This site asked a binder to fit a chemically mixed surface, where aliphatic and aromatic side chains lay among threonines, glutamines, exposed backbone and a few acids. Covering the greasy parts without stranding the polar groups between them was the problem. The target was a DUF4376 domain-containing protein from Deefgea, and the binder was a nanobody, numbered sequentially along its chain. All structures and binding outcomes here were computed, and none was measured.

Target sequence: MDYFFYDLSTGEVTQVGQTSPEVFEVMVYAGRQKVAGVAKVGQRYIDGVLVDVVPVVTREHIAAKIADTRWQYETGGTIWQGKPVNTERDAVALLKMAVDDGRSSGIWPPEWKLDDGVFYPLSAGDYESLRVAVRVHIQAAFAWEATELQRLASVADADLSHFTMAQFGAVL

Starting nanobody: DVQLVESGGGLVQPGGSLRLSCAASESITDNNNMAWYRQGPGEQRELVAVIMRGNHIKYADSVKGRFTISRDNAKNMVYLLMSNLRPEDTAVYYCNRGFRGPWGQGTQVTVSS

A model of the two together, with the target as the first chain:
Amino acid sequence: MDYFFYDLSTGEVTQVGQTSPEVFEVMVYAGRQKVAGVAKVGQRYIDGVLVDVVPVVTREHIAAKIADTRWQYETGGTIWQGKPVNTERDAVALLKMAVDDGRSSGIWPPEWKLDDGVFYPLSAGDYESLRVAVRVHIQAAFAWEATELQRLASVADADLSHFTMAQFGAVL
Amino acid sequence: DVQLVESGGGLVQPGGSLRLSCAASESITDNNNMAWYRQGPGEQRELVAVIMRGNHIKYADSVKGRFTISRDNAKNMVYLLMSNLRPEDTAVYYCNRGFRGPWGQGTQVTVSS
């Protein structure tokens, strides 16, 4: 015979199976109730009816996905003069320090390791343009997030399950 | 460690289109930076297109609006759709993961009238 148990406090179906009527009769688990019948783990048993749990989509959940997507873009690297550049926050901080020191002292690192693993002899002008490329990349990431949050704010609650983020690659 | 095999190159007239394919020997995920490079005769290898972590895409200025990079992680494939091809697009095209070697054999694209 098919059987299931549900949690008395939540209604969650926690156990399903098949057994003999004799074994079913003696099965007992604290805080749970046995029912003869077919169910799936994760369903709810409410007022004698099995129901599927549908995840609730919230504004907070979507906003968290938007922020995570912005973080992945922000830290995921960019391209400068056909070369890959690390844009993780500690790499950006090191570049900023090198440029700030170069501007104030006139002493620039003789080479800079880019994300291809190659050390490049960069001029002062190269460092300045690299710093600009990194700044523009970070600004674009946060501009995208701000735009997506504004789009989210104009979506009605009933339409949240249909919300889709704009593709970031459209902003070249 | 990962092996990448490029295909889909060939001879095409100016204004034509080609789709390049890159088959990876290992799983490709959204956390991988996947790139197309090209090397023309006597030229250094140059980055053409990249799909980066977070699925953001960058193109070299010379191919912007004409080329489209994409990936299919379920098939371990990366693609480069090239349209409105010009003679200066003639090169050996290479696929790459993580911007570092090793490099495959590449696939030759020749644009000639």

At the start, the binder's framework L47 and CDR2 residues V50, M52 and K58 gathered around target I79. Binder R53 hydrogen-bonded to target T75, and H56 lay against target Y73 and F168. From CDR3, F99 touched target P84 and D116, and R100 also met D116. This design was the first lead.

## Step 1: position 59

Changing Y to S at position 59 was predicted to weaken binding. This CDR2 tyrosine had no steady target contact, yet the serine variant could not be placed reliably. The contacts did not explain the loss, and the lead was kept.

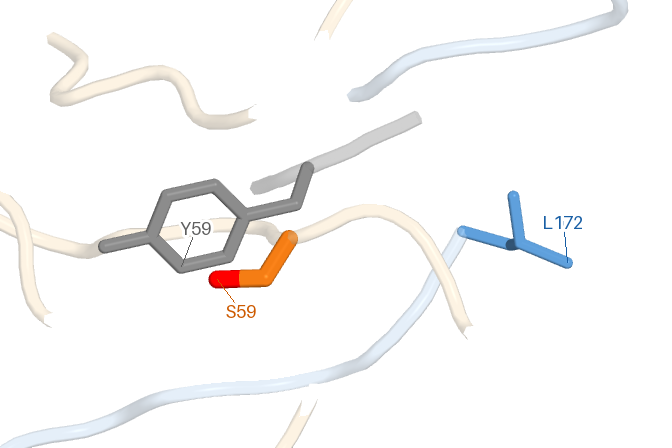
Y to S at position 59 near target L172, with the old side chain gray, the new one orange and target residues blue. Each close-up shows one of several predicted models, with close polar atoms joined by dashes; the text counts only contacts that most of the models share.

## Step 2: positions 33 and 99

After N to L at position 33 and F to Y at position 99, predicted binding deteriorated sharply. N33 in CDR1 had only grazed target G76, while F99 had rested on target P84 and D116. No dependable complex emerged. An added hydroxyl may have suited that spot poorly, but the leucine could equally have been responsible. Both changes were dropped.

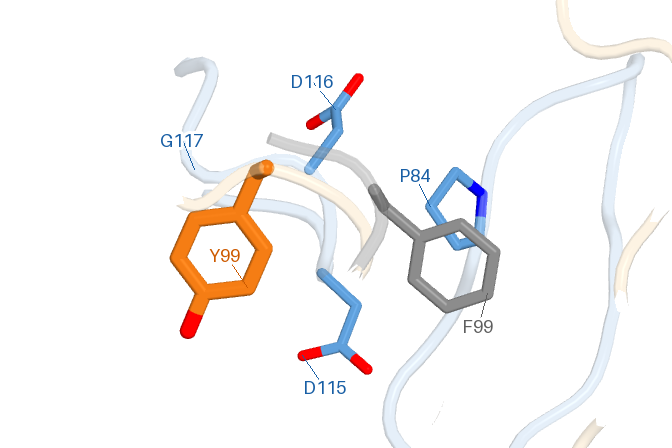
F to Y at position 99, with target P84, D115, D116 and G117.

## Step 3: position 56

Following H to N at position 56, modelled binding was enhanced. The histidine had touched target Y73 and F168, and the smaller asparagine kept only F168. Elsewhere, binder R53 gained a salt bridge to target E88 and K58 reached target A170 and V171, while M52 lost I79. A compact amide perhaps let CDR2 settle more favorably. This variant became the current lead.

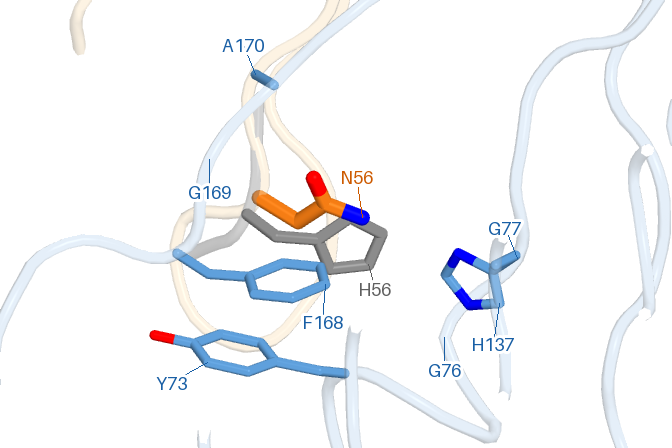
H to N at position 56, with target residues including Y73, H137 and F168.

## Step 4: positions 54, 57 and 58

With G to L at position 54, I to L at position 57 and K to I at position 58, predicted binding went up. Where glycine had only brushed target Q72 and Y73, L54 lay against both, and its backbone hydrogen-bonded to target Q167. Position 57 gave up faint contacts with Q167 and A170. I58 kept target T78 and I79 but lost the lysine's reach to A170, V171 and L172.

Binder L47 picked up target G82. R53 lost its bond to the T75 backbone and its E88 salt bridge, and Y59 lost a backbone bond to L172. Better nonpolar coverage plausibly outweighed these losses, though no change was tested alone. All three were carried forward.

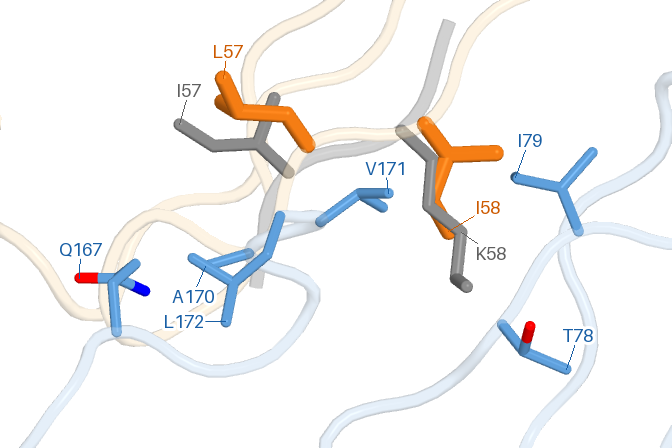
K to I at position 58 and I to L at position 57, with target T78, I79, Q167 and A170 to L172.

## Step 5: position 55

The computed verdict on N to G at position 55 was a large loss in affinity. Glycine kept the backbone hydrogen bond to target Q167, but neighboring L54 lost its own, and R53 came away from target Q72. A more flexible loop may have held those neighbors less well. N55 stayed.

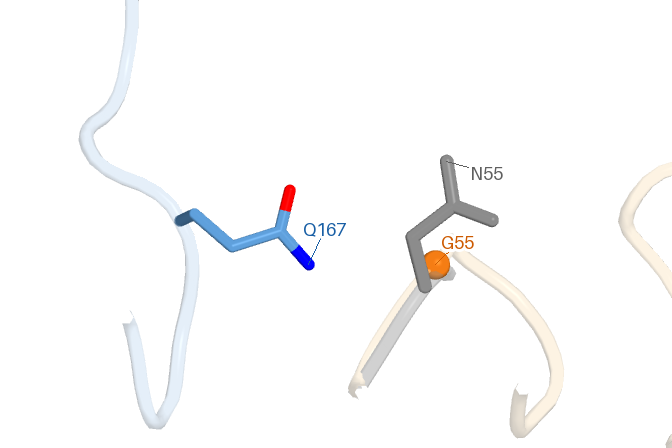
N to G at position 55, with target Q167.

## Step 6: position 99

Predicted affinity following F to E at position 99 turned out far lower. In the current lead, the ring touched target I79, P84 and D116, whereas glutamate made no lasting contact. The binder shifted, with L47 leaving target I79 and G82, and R53 leaving Q72. Losing nonpolar cover and bringing a negative charge near D116 probably both hurt. The change was discarded.

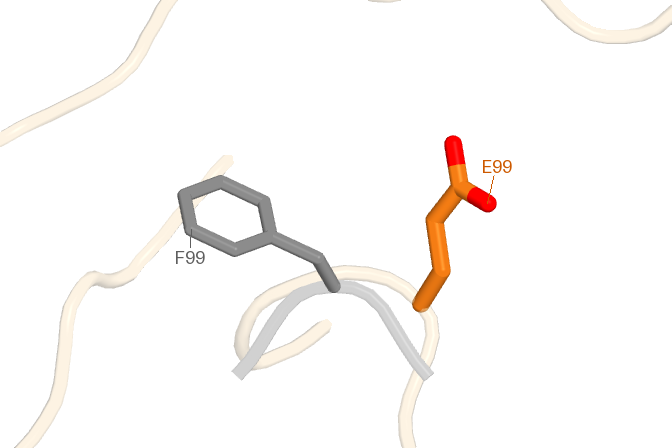
F to E at position 99, with the old binder laid onto the new pose and no target residue close enough to draw.

## Step 7: positions 55, 99 and 100

Together, N to P at position 55, F to R at position 99 and R to N at position 100 were predicted to weaken binding greatly. The old residues had supplied a backbone bond to target Q167 and the CDR3 contacts with I79, P84 and D116. The variant found no convincing pose. Proline restricts the backbone and arginine is a poor substitute for a nonpolar ring, but the causes could not be separated. None was kept.

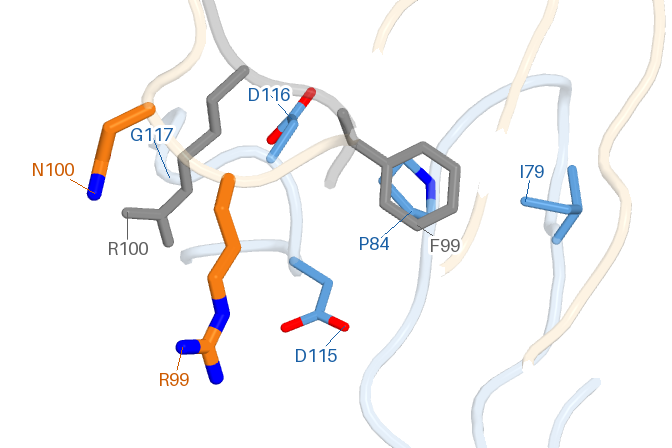
F to R at position 99 and R to N at position 100, laid onto the earlier pose near target I79, P84 and D116.

## Step 8: positions 50 and 52

Modelled binding after V to T at position 50 and M to L at position 52 improved. Threonine, close to valine in shape, kept the contact with target I79. Leucine lay against target T78, where methionine had been touching G77. A branched, less flexible side chain may have fitted this strand better, though either change could have supplied the gain. The pair entered the current lead.

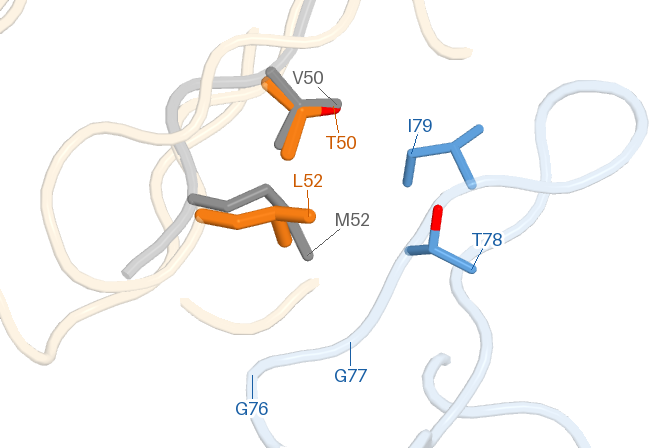
M to L at position 52 and V to T at position 50, with target G76 to I79.

## Step 9: positions 55 and 56

Following N to E at position 55 and N to T at position 56, predicted binding was greatly reduced. The asparagines had provided a backbone bond to target Q167 and a contact with F168, and without them the binder had no well-defined position. Asparagine accommodates turn geometries that many residues resist, so the loop's shape may have suffered. Both asparagines remained.

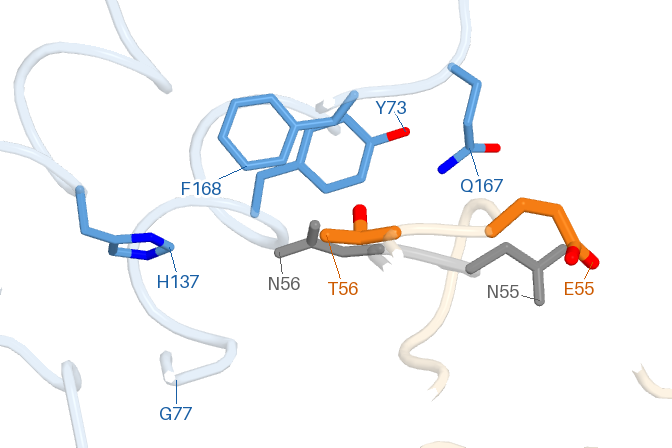
N to T at position 56 and N to E at position 55, laid onto the earlier pose near target Y73, Q167 and F168.

## Step 10: positions 52, 53 and 99

With L to A at position 52, R to Y at position 53 and F to S at position 99, computed binding went down steeply. The binder adopted a different pose. A52 touched target I79 instead of T78, and Y53 traded Q72, G76 and the T75 hydrogen bond for T78, H137 and F168. S99 stayed by D116 and hydrogen-bonded to D115 and G117, but left I79 and P84. The new polar bonds apparently could not replace the original fit, and the lead stood.

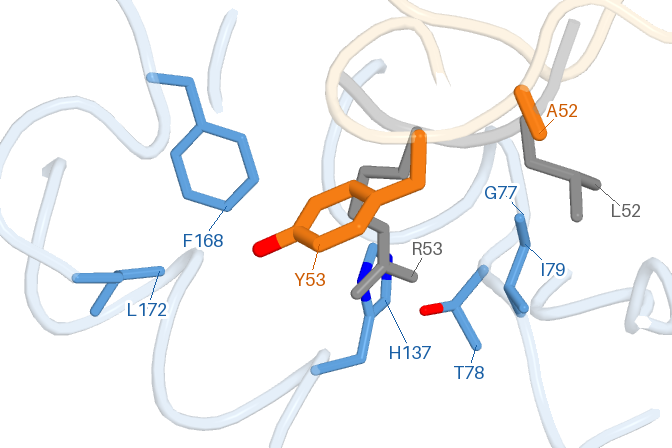
R to Y at position 53 and L to A at position 52, with the old binder laid onto the new pose near target T78, I79, H137 and F168.

## Step 11: positions 56 and 99

The prediction for N to W at position 56 with F to L at position 99 was a large drop in affinity. No reliable arrangement replaced the contacts of N56 with target F168 and of F99 with I79, P84 and D116. Tryptophan may have been too bulky, or leucine an inadequate stand-in for a flat ring. Neither was adopted.

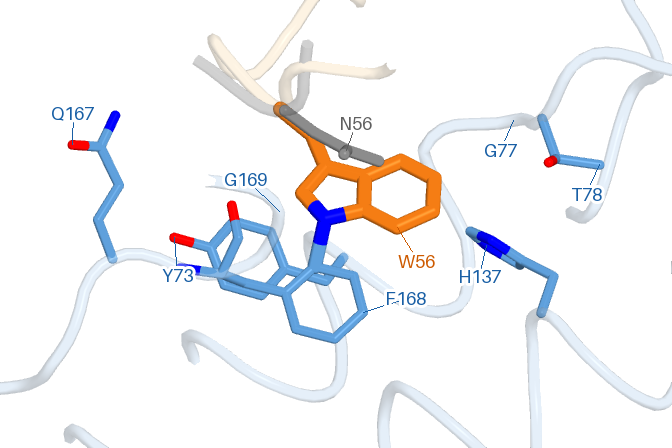
N to W at position 56, with target residues including Y73, H137 and F168.

## Step 12: positions 52 and 53

Computed affinity following L to N at position 52 and R to S at position 53 came out much lower. L52 had covered target T78, and R53 had lain along Q72 and G76 while bonding to T75. The variant's placement was uncertain, perhaps because short polar side chains offered neither that cover nor that reach. The lead was unchanged.

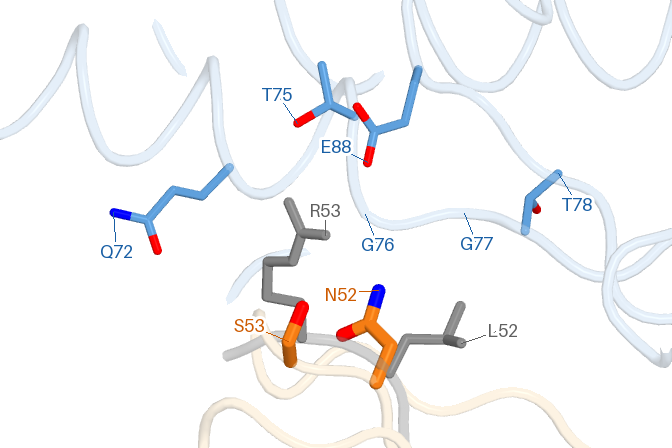
R to S at position 53 and L to N at position 52, laid onto the earlier pose near target Q72, T75, G76 and T78.

## Step 13: positions 53, 54 and 56

Changing R to N at position 53, L to S at position 54 and N to Y at position 56 was predicted to weaken binding severely. These residues had engaged the target's Q72 to G76 helical stretch, along with Q167 and F168. No credible pose resulted. Shortening two side chains while enlarging the third may have spoiled the fit of CDR2, and the set was dropped.

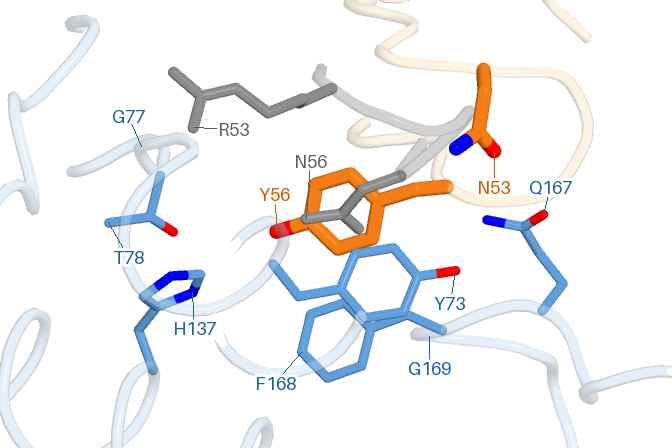
R to N at position 53 and N to Y at position 56, laid onto the earlier pose near target Y73, T78, H137 and F168.

## Step 14: position 99

Predicted binding after N replaced F at position 99 deteriorated drastically. With the ring gone from target I79, P84 and D116, the binder could not be positioned with confidence. Asparagine is uncharged, which suggested that the loss with glutamate had involved more than repulsion and that the nonpolar ring itself mattered. F99 was retained.

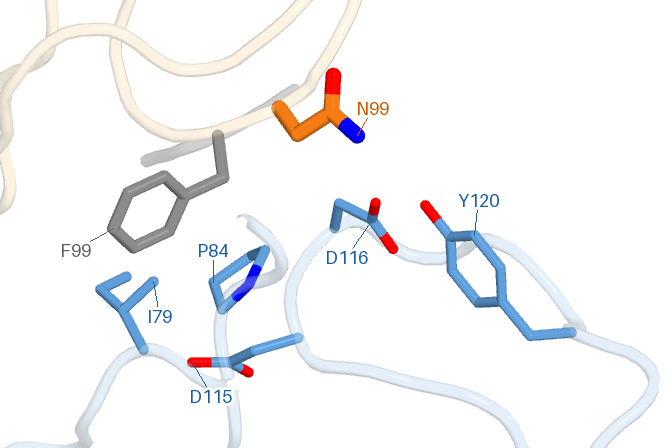
F to N at position 99, laid onto the earlier pose near target I79, P84 and D116.

## Step 15: positions 53 and 100

Following R to T at position 53 and R to H at position 100, modelled binding was strongly reduced. T53 touched target Y73 but lost Q72, G76 and the T75 hydrogen bond. H100 kept target D116 and added a bond to the D115 backbone, while L54 gained target T69. The lost contacts pointed toward position 53, although removing two positive charges near an acidic surface may also have counted. Both arginines stayed.

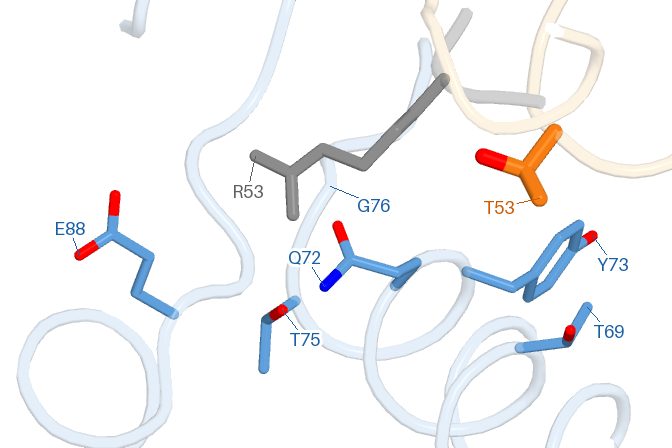
R to T at position 53, with target T69, Q72, Y73, T75, G76 and E88.

## Step 16: position 56

With N to Q at position 56, predicted binding went down. Glutamine still touched target F168, and binder R100 gained a bond to the D115 backbone, but T50 lost target I79 and I58 lost T78. One extra methylene seemed enough to ease CDR2 away from that strand. N56 was kept.

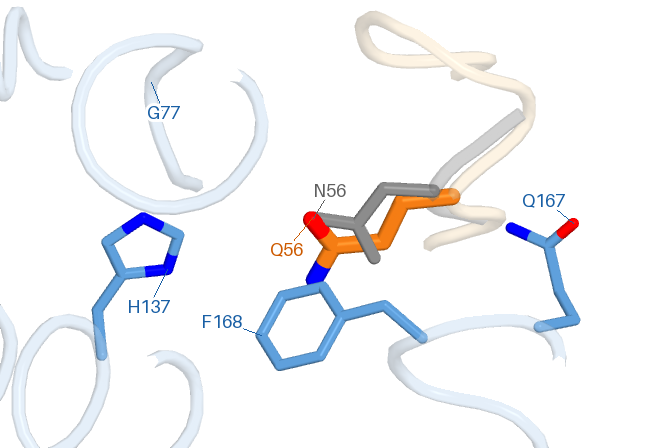
N to Q at position 56, with target G77, H137, Q167 and F168.

## The resulting design

The best design was the lead from step 8, combining T50, L52, L54, N56, L57 and I58. It was predicted to bind far better than the starting nanobody, although confidence in its modelled interface was only moderate.

Final nanobody: DVQLVESGGGLVQPGGSLRLSCAASESITDNNNMAWYRQGPGEQRELVATILRLNNLIYADSVKGRFTISRDNAKNMVYLLMSNLRPEDTAVYYCNRGFRGPWGQGTQVTVSS

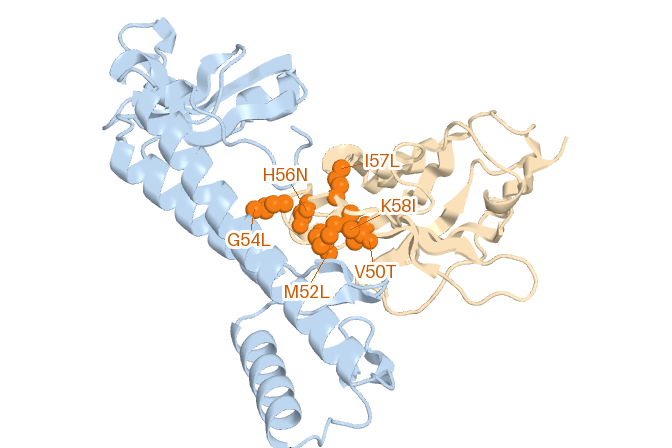
The whole final complex, with the target pale blue, the binder pale orange and side chains that differ from the start as orange spheres.

## What the target wanted

The predictions favored mostly nonpolar cover over target T78 and I79, supplied by binder L47, T50, L52 and I58, with L54 against target Q72 and Y73. The new residues among these arrived in groups, so their individual worth remained open. At binder position 99, the predictions favored phenylalanine spanning target I79, P84 and D116, with R100 alongside D116.

In the CDR2 turn, they favored the long R53 reaching target T75, N55 with its backbone bonded to Q167, and a compact N56 beside F168, which outperformed both histidine and glutamine. Every variant lacking R53 fared much worse, though each carried other changes.

The clearest things to avoid were an acid or small amide at position 99, glycine at 55, a longer side chain at 56 and serine in place of Y59. Extra hydrogen bonds did not rescue predicted binding in variants that gave up the fit against the target's helix or strand.